Scientist: The target is an HTH merR-type domain-containing protein from Campylobacterales, possibly just one domain of it: MAYTIIEVERATNIPSRKIRFWLDKGLLPFVERDENGVRYFAKSDMEWVKWIEWLRQCGMSLKEIREYAEALSGGIKTAPKRRALLQKSYANLQTHIASLQEISQKLETKLRMYDEMIEKGVDTFNPQSRDYKECEKRC

The starting nanobody, numbered sequentially along its chain, is: EVQLVESGGGLVQAGESLRLSCAASGSIDGILGMGWYRQPPGKQREGVAAIFFFGGTRYAESVKGRFAISKANAKNTVYLQMNSLRPEDTAVYYCKVAANGQDYWGQGTQVTVSS

Predicted complex (target, then binder):
């Protein structure tokens, strides 16, 4: 059975605007219009659409996604090229994770400070509170 | 550069079969997919069948169950087995290969199905 782009969106949870962008960028070169001018997707087109989305989530550019997919048909001799594309994405992801972990530690510290404030009944973070103003006077 | 060599077209009677082939040669780093299109007399070119890098296939609704697409990866060759041919299958058939970040087209081969 063939699917319209809206039916693909419903089945995959991938916005049709994103799928249209991939069409415009040449990632779906075999998706064509029928006699009525409507684009139809086969089940395997939907599988490829899901592949693209996953590789995007890994941080690959659309160019890299096409390179990676093309290389898969080459068997073991293209494995180093495929690994290099994935390793680049992995390295970028690790940098982002480290940045998010730093942010998370700062938030954890602030949460511990709030736990202390709540336990003691003193608000030292709100500049408008009496507790904040009294803390500034003693400090 | 990539070159596509198509073969297997011809004149057949309704109900008969033909097998098209398209061999891709030249500087090929990898193939996203290969497929067949056709242009019937007086009509726009339309997609017929395609096979993706992972082996998934697509077919136009008008040819499902009658046509079968396949590939030989070691030869960079795609085949179209056309069974139970009908006069409305009469068209110039084109190979399309998506490779090296771009799309390549064959020269076309005529398929004529007489009643």
């Amino acid at each position: 059975m063939a699917y319209t782009i809206i039916e693909v969106e419903r089945a995959t949870n991938i916005p049709s605007r994103k799928i249209r962008f991939w069409l415009d960028k040449g990632l779906l070169p075999f998706v064509e219009r029928d006699e009525n001018g409507v684009r139809y997707f086969a089940k395997s087109d939907m599988e490829w659409v899901k592949w693209i989305e996953w590789l995007r989530q890994c941080g690959m550019s659309l160019k890299e996604i096409r390179e990676y997919a093309e290389a898969l048909s080459g068997g073991i001799k293209t494995a180093p090229k495929r690994r290099a594309l994935l390793q680049k994405s992995y390295a970028n992801l690790q940098t982002h994770i480290a940045s998010l972990q730093e942010i998370s530690q700062k938030l954890e510290t602030k949460l511990r400070m709030y736990d202390e404030m709540i336990e003691k009944g003193v608000d030292t973070f709100n500049p408008q509170s009496r507790d904040y103003k009294e803390c500034e006077k003693r400090c | 550069e990539v070159q596509l060599v198509e073969s297997g077209g011809g004149l057949v009677q309704a109900g008969e079969s033909l097998r098209l082939s398209c061999a891709a040669s030249g500087s090929i780093d990898g193939i996203l997919g290969m497929g067949w299109y056709r242009q019937p007399p007086g009509k726009q070119r339309e997609g017929v069948a395609a096979i993706f890098f992972f082996g998934g296939t697509r077919y136009a609704e008008s040819v499902k169950g009658r046509f079968a697409i396949s590939k030989a990866n070691a030869k960079n060759t795609v085949y179209l087995q056309m069974n139970s041919l009908r006069p409305e299958d009469t068209a110039v058939y084109y190979c399309k290969v998506a490779a090296n970040g771009q799309d390549y087209w064959g020269q076309g081969t005529q398929v004529t199905v007489s009643s």

Colleague: All structures and binding outcomes here are computed predictions, not assay measurements.

Scientist: In the first round, is glutamate in place of the binder's Phe54, in CDR2, a gain or a loss for binding?

Colleague: A predicted loss. Phe54 rests against the target's helical residues Ser44 and Glu47, whereas glutamate only grazes Ser44. The binder's Arg58 also stops packing against target Asp45. Giving up the ring probably costs contact, and a negative charge near Glu47 may add repulsion.

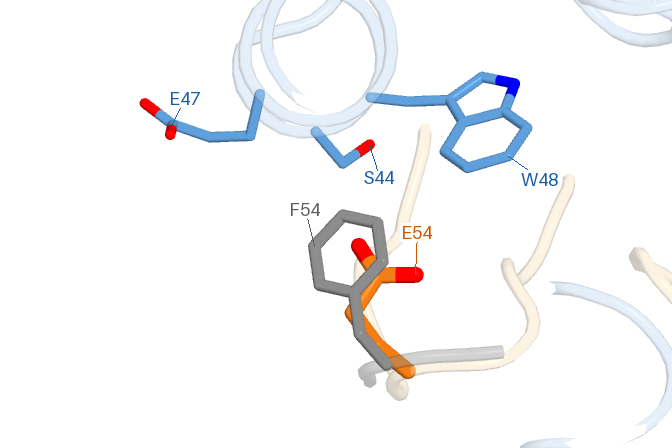
Glutamate in place of Phe54 near target Ser44, Glu47 and Trp48, with the old side chain gray, the new one orange and target residues blue. Only one of the repeated predictions is pictured each time, with dashes for its possible hydrogen bonds; a bond that most other predictions lack is treated as absent in the text.

Scientist: With aspartate in place of Asn100 in CDR3, does the nanobody bind more or less avidly?

Colleague: Far less avidly, the predictions say, and the variant has no reliable placement on the target. Asn100 donates a backbone hydrogen bond to target Glu70. Aspartate has nearly the same shape, so the likely problem is its charge beside that carboxylate.

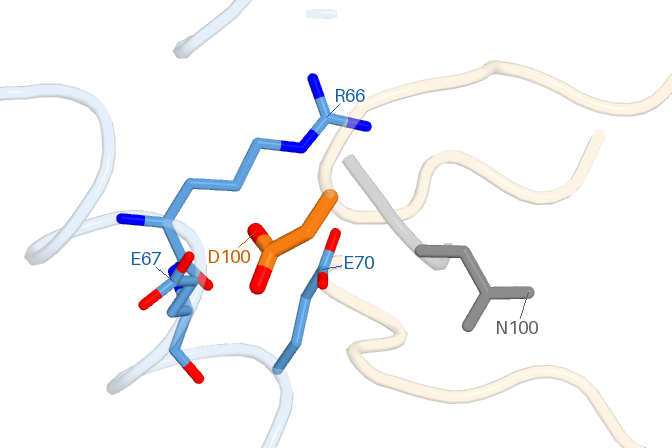
Aspartate in place of Asn100, laid onto the parent's pose near target Arg66, Glu67 and Glu70.

Scientist: Should lysine in place of Ala98, also in CDR3, be avoided?

Colleague: Yes, predicted binding drops sharply. Alanine's methyl group sits against Pro29 and Phe30 in a target loop, and with lysine no convincing complex emerges. That nonpolar spot presumably cannot accommodate a long, charged side chain.

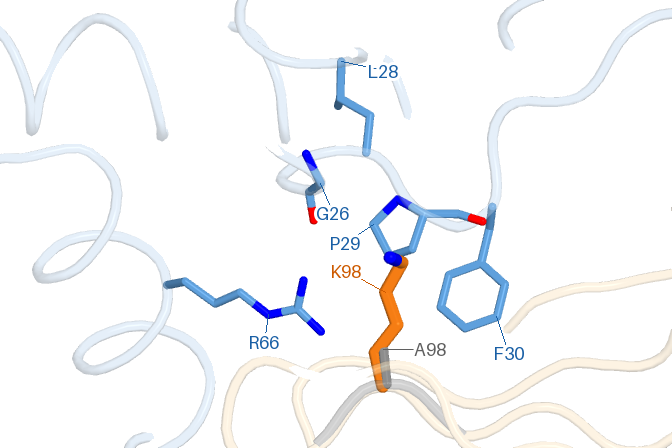
Lysine in place of Ala98, laid onto the parent's pose near target Pro29, Phe30 and Arg66.

Scientist: Should I expect methionine in place of Leu32, in CDR1, to boost binding?

Colleague: No, expect a steep decline. Leu32 nestles among the target's Pro29, Trp48 and Arg66, while the methionine variant's position is uncertain. Both residues are hydrophobic, which suggests that leucine's particular shape matters here.

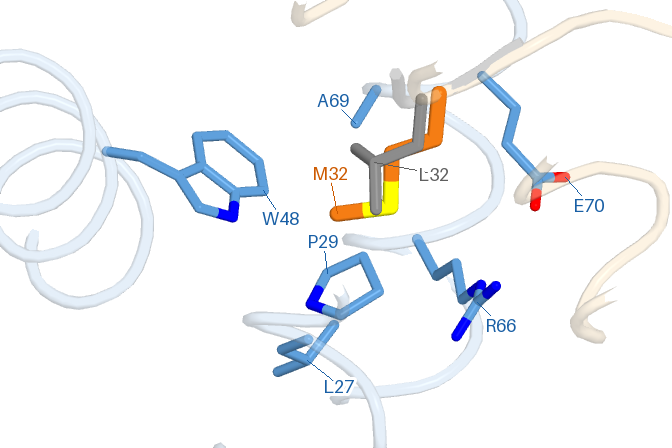
Methionine in place of Leu32, with target Pro29, Trp48 and Arg66.

Scientist: Is leucine in place of the binder's Phe54 expected to enhance or reduce affinity?

Colleague: It is expected to reduce it. Leucine keeps no consistent contact where the ring meets target Ser44 and Glu47. The binder's Phe52 also loses target Ser44, and its Arg58 no longer packs against Asp45. Since uncharged leucine falls short as glutamate does, the missing aromatic ring is the likeliest shared cause.

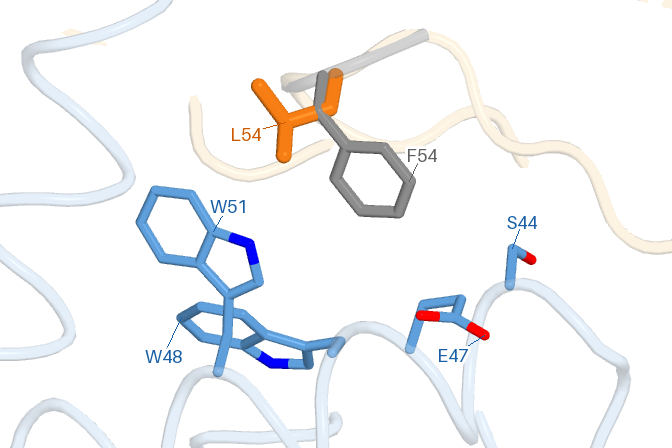
Leucine in place of Phe54, with target Ser44, Glu47, Trp48 and Trp51.

Scientist: Evaluate lysine in place of Arg58 in CDR2: better binder, worse binder or equivalent?

Colleague: A better binder, as modelled. Lysine preserves arginine's salt bridge and packing with target Asp45, and its hydrogen bond to the Phe30 backbone. It gives up the bond to the target's Tyr40 backbone and leans on Ala42 instead of Phe30. The slimmer positive group may fit more comfortably, though the contacts alone don't establish why. Lys58 enters the parent sequence for the next round.

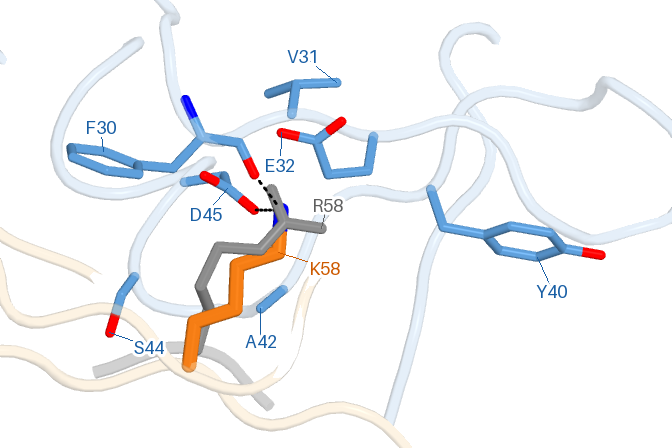
Lysine in place of Arg58, with target Phe30, Tyr40, Ala42 and Asp45.

Scientist: In your view, is proline in place of Ile31, in CDR1, a gain or a loss?

Colleague: A large predicted loss, with no dependable binding arrangement. The backbone of Ile31 hydrogen-bonds to the target's Glu70 backbone and to Ser73. Proline lacks an amide hydrogen and restricts the chain's angles, either of which could disrupt this pairing with the helix.

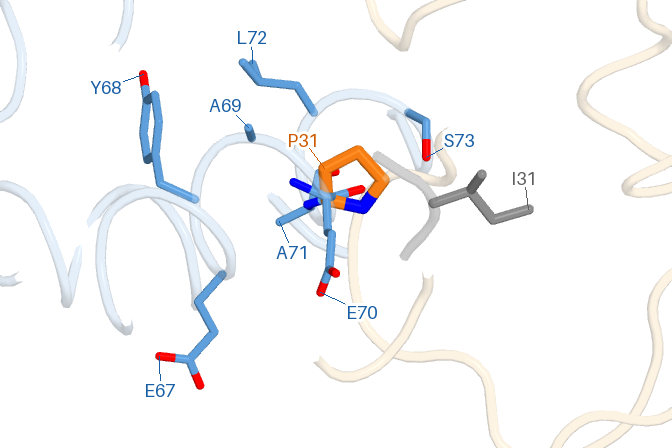
Proline in place of Ile31, laid onto the parent's pose near target Glu70 and Ser73.

Scientist: Next door, does tyrosine in place of Gly30 make the nanobody bind more or less avidly?

Colleague: Much less avidly, by prediction. Gly30 only brushes target Glu70 and Ser73, yet the tyrosine variant cannot be placed with confidence. The ring may crowd the helix, or the loop may need glycine's flexibility. Light contact need not mean spare room.

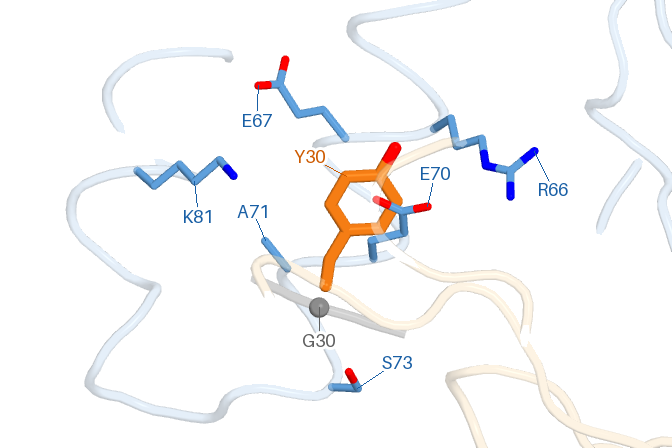
Tyrosine in place of Gly30, laid onto the parent's pose near target Glu70, Ser73 and Lys81.

Scientist: Should isoleucine in place of the binder's Leu32 be avoided?

Colleague: Yes, computed binding falls a long way. Isoleucine still meets target Trp48 and Arg66, but exchanges Pro29 for Ala69 and Glu70. Branching closer to the backbone seems to shift its bulk from the target's loop toward the helix. As with methionine, hydrophobicity apparently cannot make up for shape.

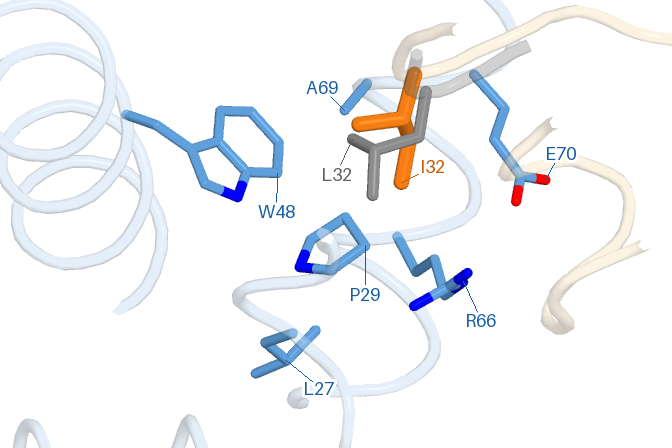
Isoleucine in place of Leu32, with target Pro29, Trp48, Arg66, Ala69 and Glu70.

Scientist: Should I expect a boost from tryptophan in place of Phe52 in CDR2?

Colleague: Yes, a boost is predicted. Phe52 lies against the target's Phe30, Ser44, Asp45 and Trp48. Tryptophan retains Phe30, Ser44 and Trp48, reaches Leu28 and Pro29, and hydrogen-bonds to Asp45. Its larger ring probably fills the space between loop and helix better, while its NH offers the carboxylate a partner that phenylalanine cannot. Trp52 joins Lys58 in the parent sequence.

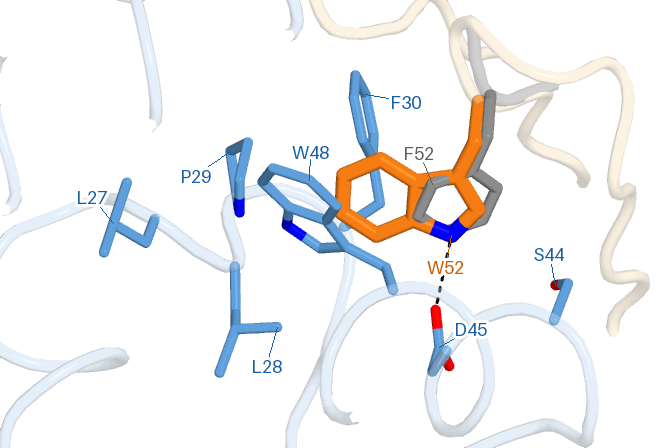
Tryptophan in place of Phe52, with target Leu28, Pro29, Phe30, Ser44, Asp45 and Trp48.

Scientist: Would serine in place of Gly35, in CDR1, be affinity-enhancing or affinity-reducing?

Colleague: It is expected to be strongly reducing. Glycine just skims target Phe30, while serine presses against it. The binder's Tyr37 and Lys96 then lose their packing with that ring, and Trp52 loses target Leu28. Trp52 gains packing with target Asp45 and Lys58 bonds to the Tyr40 backbone, apparently without compensating. Even a small side chain seems to disturb how Phe30 sits.

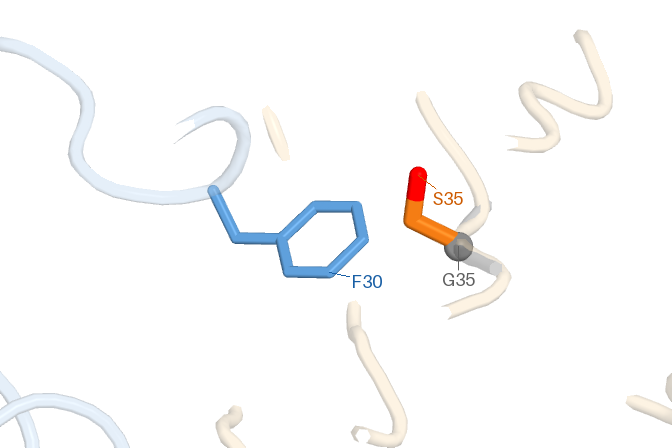
Serine in place of Gly35, with target Phe30.

Scientist: How does tryptophan in place of the binder's Leu32 rate: better, worse or equivalent?

Colleague: Far worse in the predictions, with no trustworthy fit. The indole is probably too bulky for leucine's niche among target Pro29, Trp48 and Arg66. Together with methionine and isoleucine, it points to a site selective for shape.

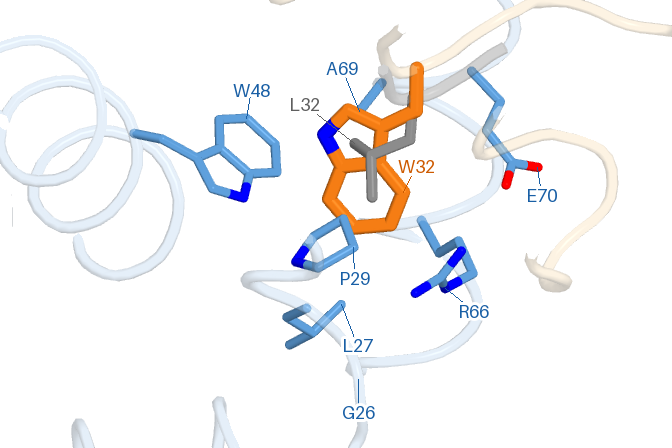
Tryptophan in place of Leu32, with target Pro29, Trp48, Arg66 and Glu70.

Scientist: Would you call leucine in place of Lys96, in CDR3, a gain or a loss?

Colleague: A loss, as computed. Lys96 lies along target Phe30 and hydrogen-bonds to the Pro29 backbone. Leucine keeps the Phe30 contact but cannot make the bond. The binder's Tyr37 and Ala98 also lose their packing with Phe30, and Trp52 loses target Leu28. Lysine's polar tip may therefore help hold the whole loop in position.

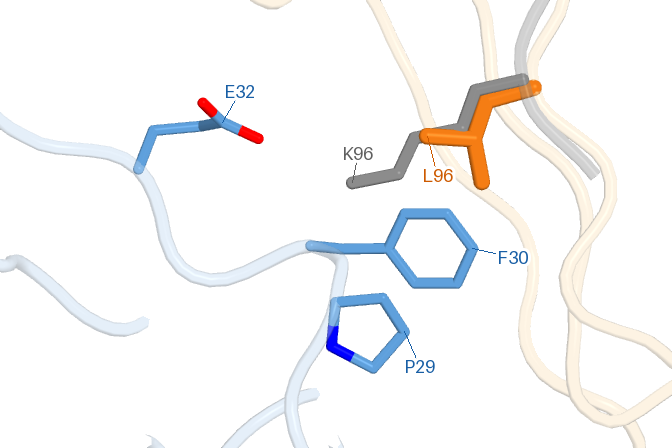
Leucine in place of Lys96, with target Pro29, Phe30 and Glu32.

Scientist: With phenylalanine in place of Gln102 in CDR3, is binding more or less avid?

Colleague: Neither; predicted binding is about the same. Both residues hydrogen-bond to target Arg66 through their backbone, which probably explains why the side chain matters little. The parent sequence keeps glutamine.

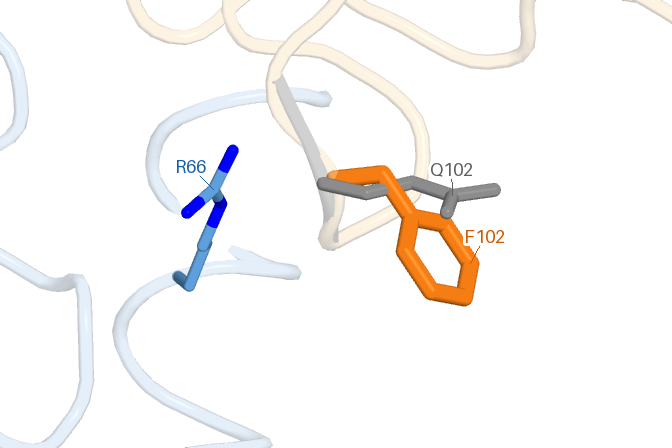
Phenylalanine in place of Gln102, with target Arg66.

Scientist: Is glutamine in place of Gly56, in CDR2, a substitution to avoid?

Colleague: Yes, modelled binding drops. Glycine makes only glancing contact with target Ser44, and glutamine settles against it, so the contacts don't explain the decline. Perhaps this turn prefers backbone angles that come more easily to glycine.

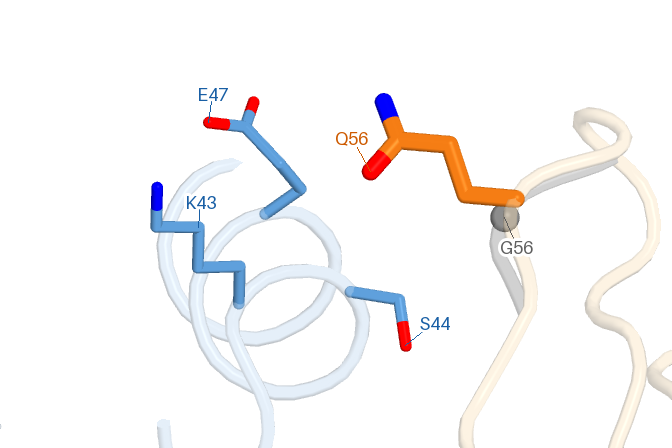
Glutamine in place of Gly56, with target Lys43, Ser44 and Glu47.

Scientist: Can I expect tyrosine in place of the binder's Gly35 to boost binding?

Colleague: No, expect a large decline, and the complex is no longer clearly defined. An aromatic partner for target Phe30 sounds attractive, but serine already seems too big here. Tyrosine probably occupies space that Phe30 needs.

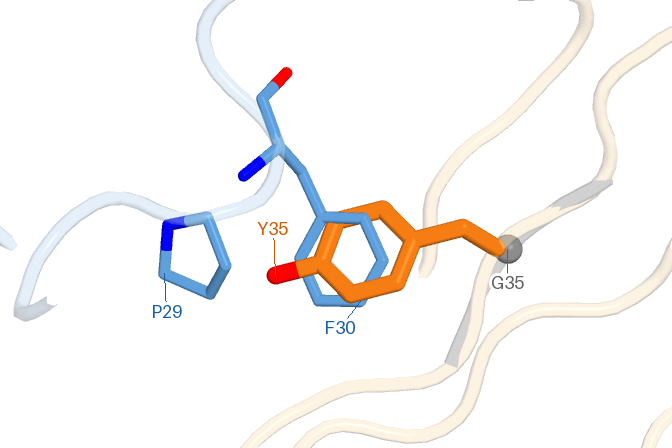
Tyrosine in place of Gly35, laid onto the parent's pose near target Pro29 and Phe30.

Scientist: Is arginine in place of Gly101, in CDR3, expected to raise or lower affinity?

Colleague: It is expected to lower it greatly. Gly101 gives a backbone hydrogen bond to target Glu70, and the arginine variant finds no well-supported position. Although its charge complements Glu70, arginine may strain the turn or be repelled by the target's nearby Arg66.

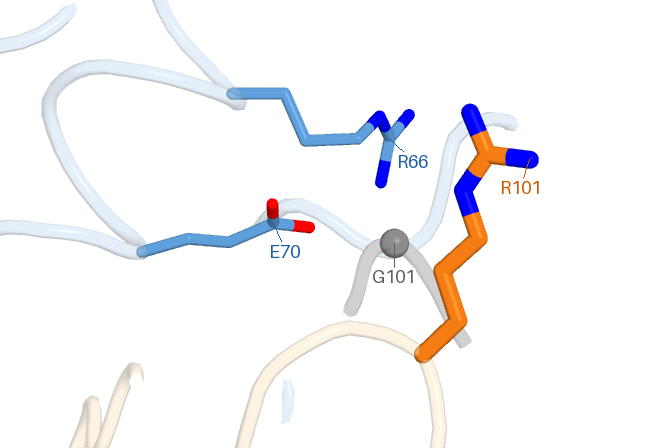
Arginine in place of Gly101, with target Arg66 and Glu70.

Scientist: And arginine in place of the binder's Gly35: better, worse or equivalent?

Colleague: A much worse binder, by prediction, with its placement unresolved. Serine, tyrosine and arginine differ widely in chemistry, yet all fare badly. The simplest inference is that glycine's slight contact with target Phe30 marks a spot with no room for a side chain.

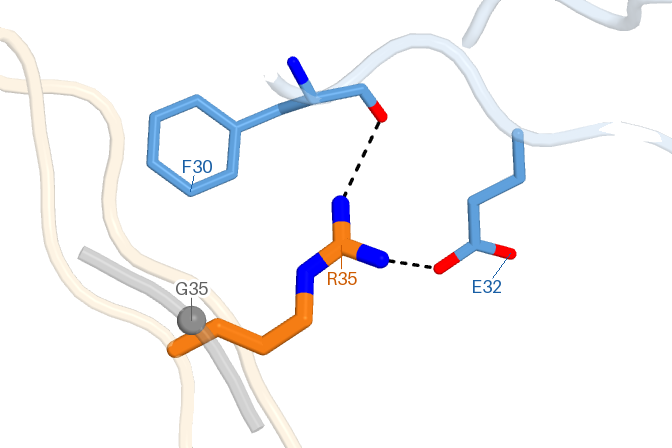
Arginine in place of Gly35, with target Phe30 and Glu32.

Scientist: Which design comes out best overall?

Colleague: The one carrying Trp52 and Lys58. It has a confidently modelled interface and is predicted to bind far better than the starting nanobody: EVQLVESGGGLVQAGESLRLSCAASGSIDGILGMGWYRQPPGKQREGVAAIWFFGGTKYAESVKGRFAISKANAKNTVYLQMNSLRPEDTAVYYCKVAANGQDYWGQGTQVTVSS

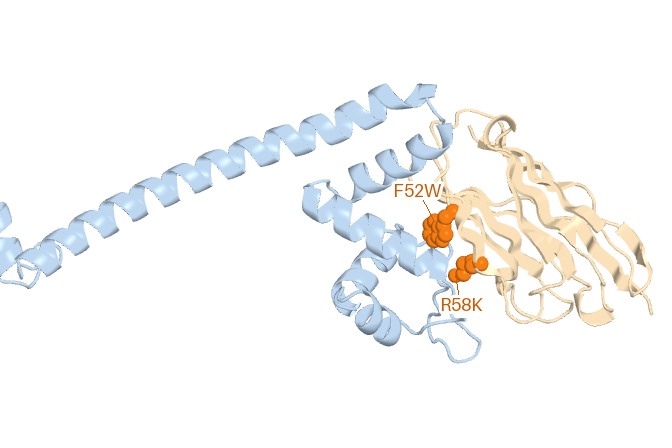
The final complex, with the target pale blue, the binder pale orange and the substituted Trp52 and Lys58 side chains as orange spheres.

Scientist: So what does this target want from a binder?

Colleague: The predictions favor a close fit around its Pro29 and Phe30. On the binder, that means small residues at Ala50 and Ala98, no side chain at Gly35, and leucine's shape at position 32. Lys96 supplies a hydrogen bond to that loop's backbone, and framework Tyr37 meets target Phe30 while bonding to Glu32.

Along the target's helices, they favor the binder's aromatic run of Trp52, Phe53 and Phe54 around target Trp48. Target Asp45 suits a hydrogen bond from Trp52 and a salt bridge from Lys58, and target Arg66 pairs with the binder's Asp103. Backbone hydrogen bonds from binder Ile31, Asn100 and Gly101 hold target Glu70, while those from Thr57 and Gln102 reach target Ser44 and Arg66, respectively.

The things to avoid in the binder, on these predictions, are negative charge near the target's Glu47 or Glu70, proline at 31, lysine at 98, and losing the ring at 54 or the polar tip at 96. Glycine is also favored over the larger residues tried at 30, 35, 56 and 101, even where the added side chain makes a new contact.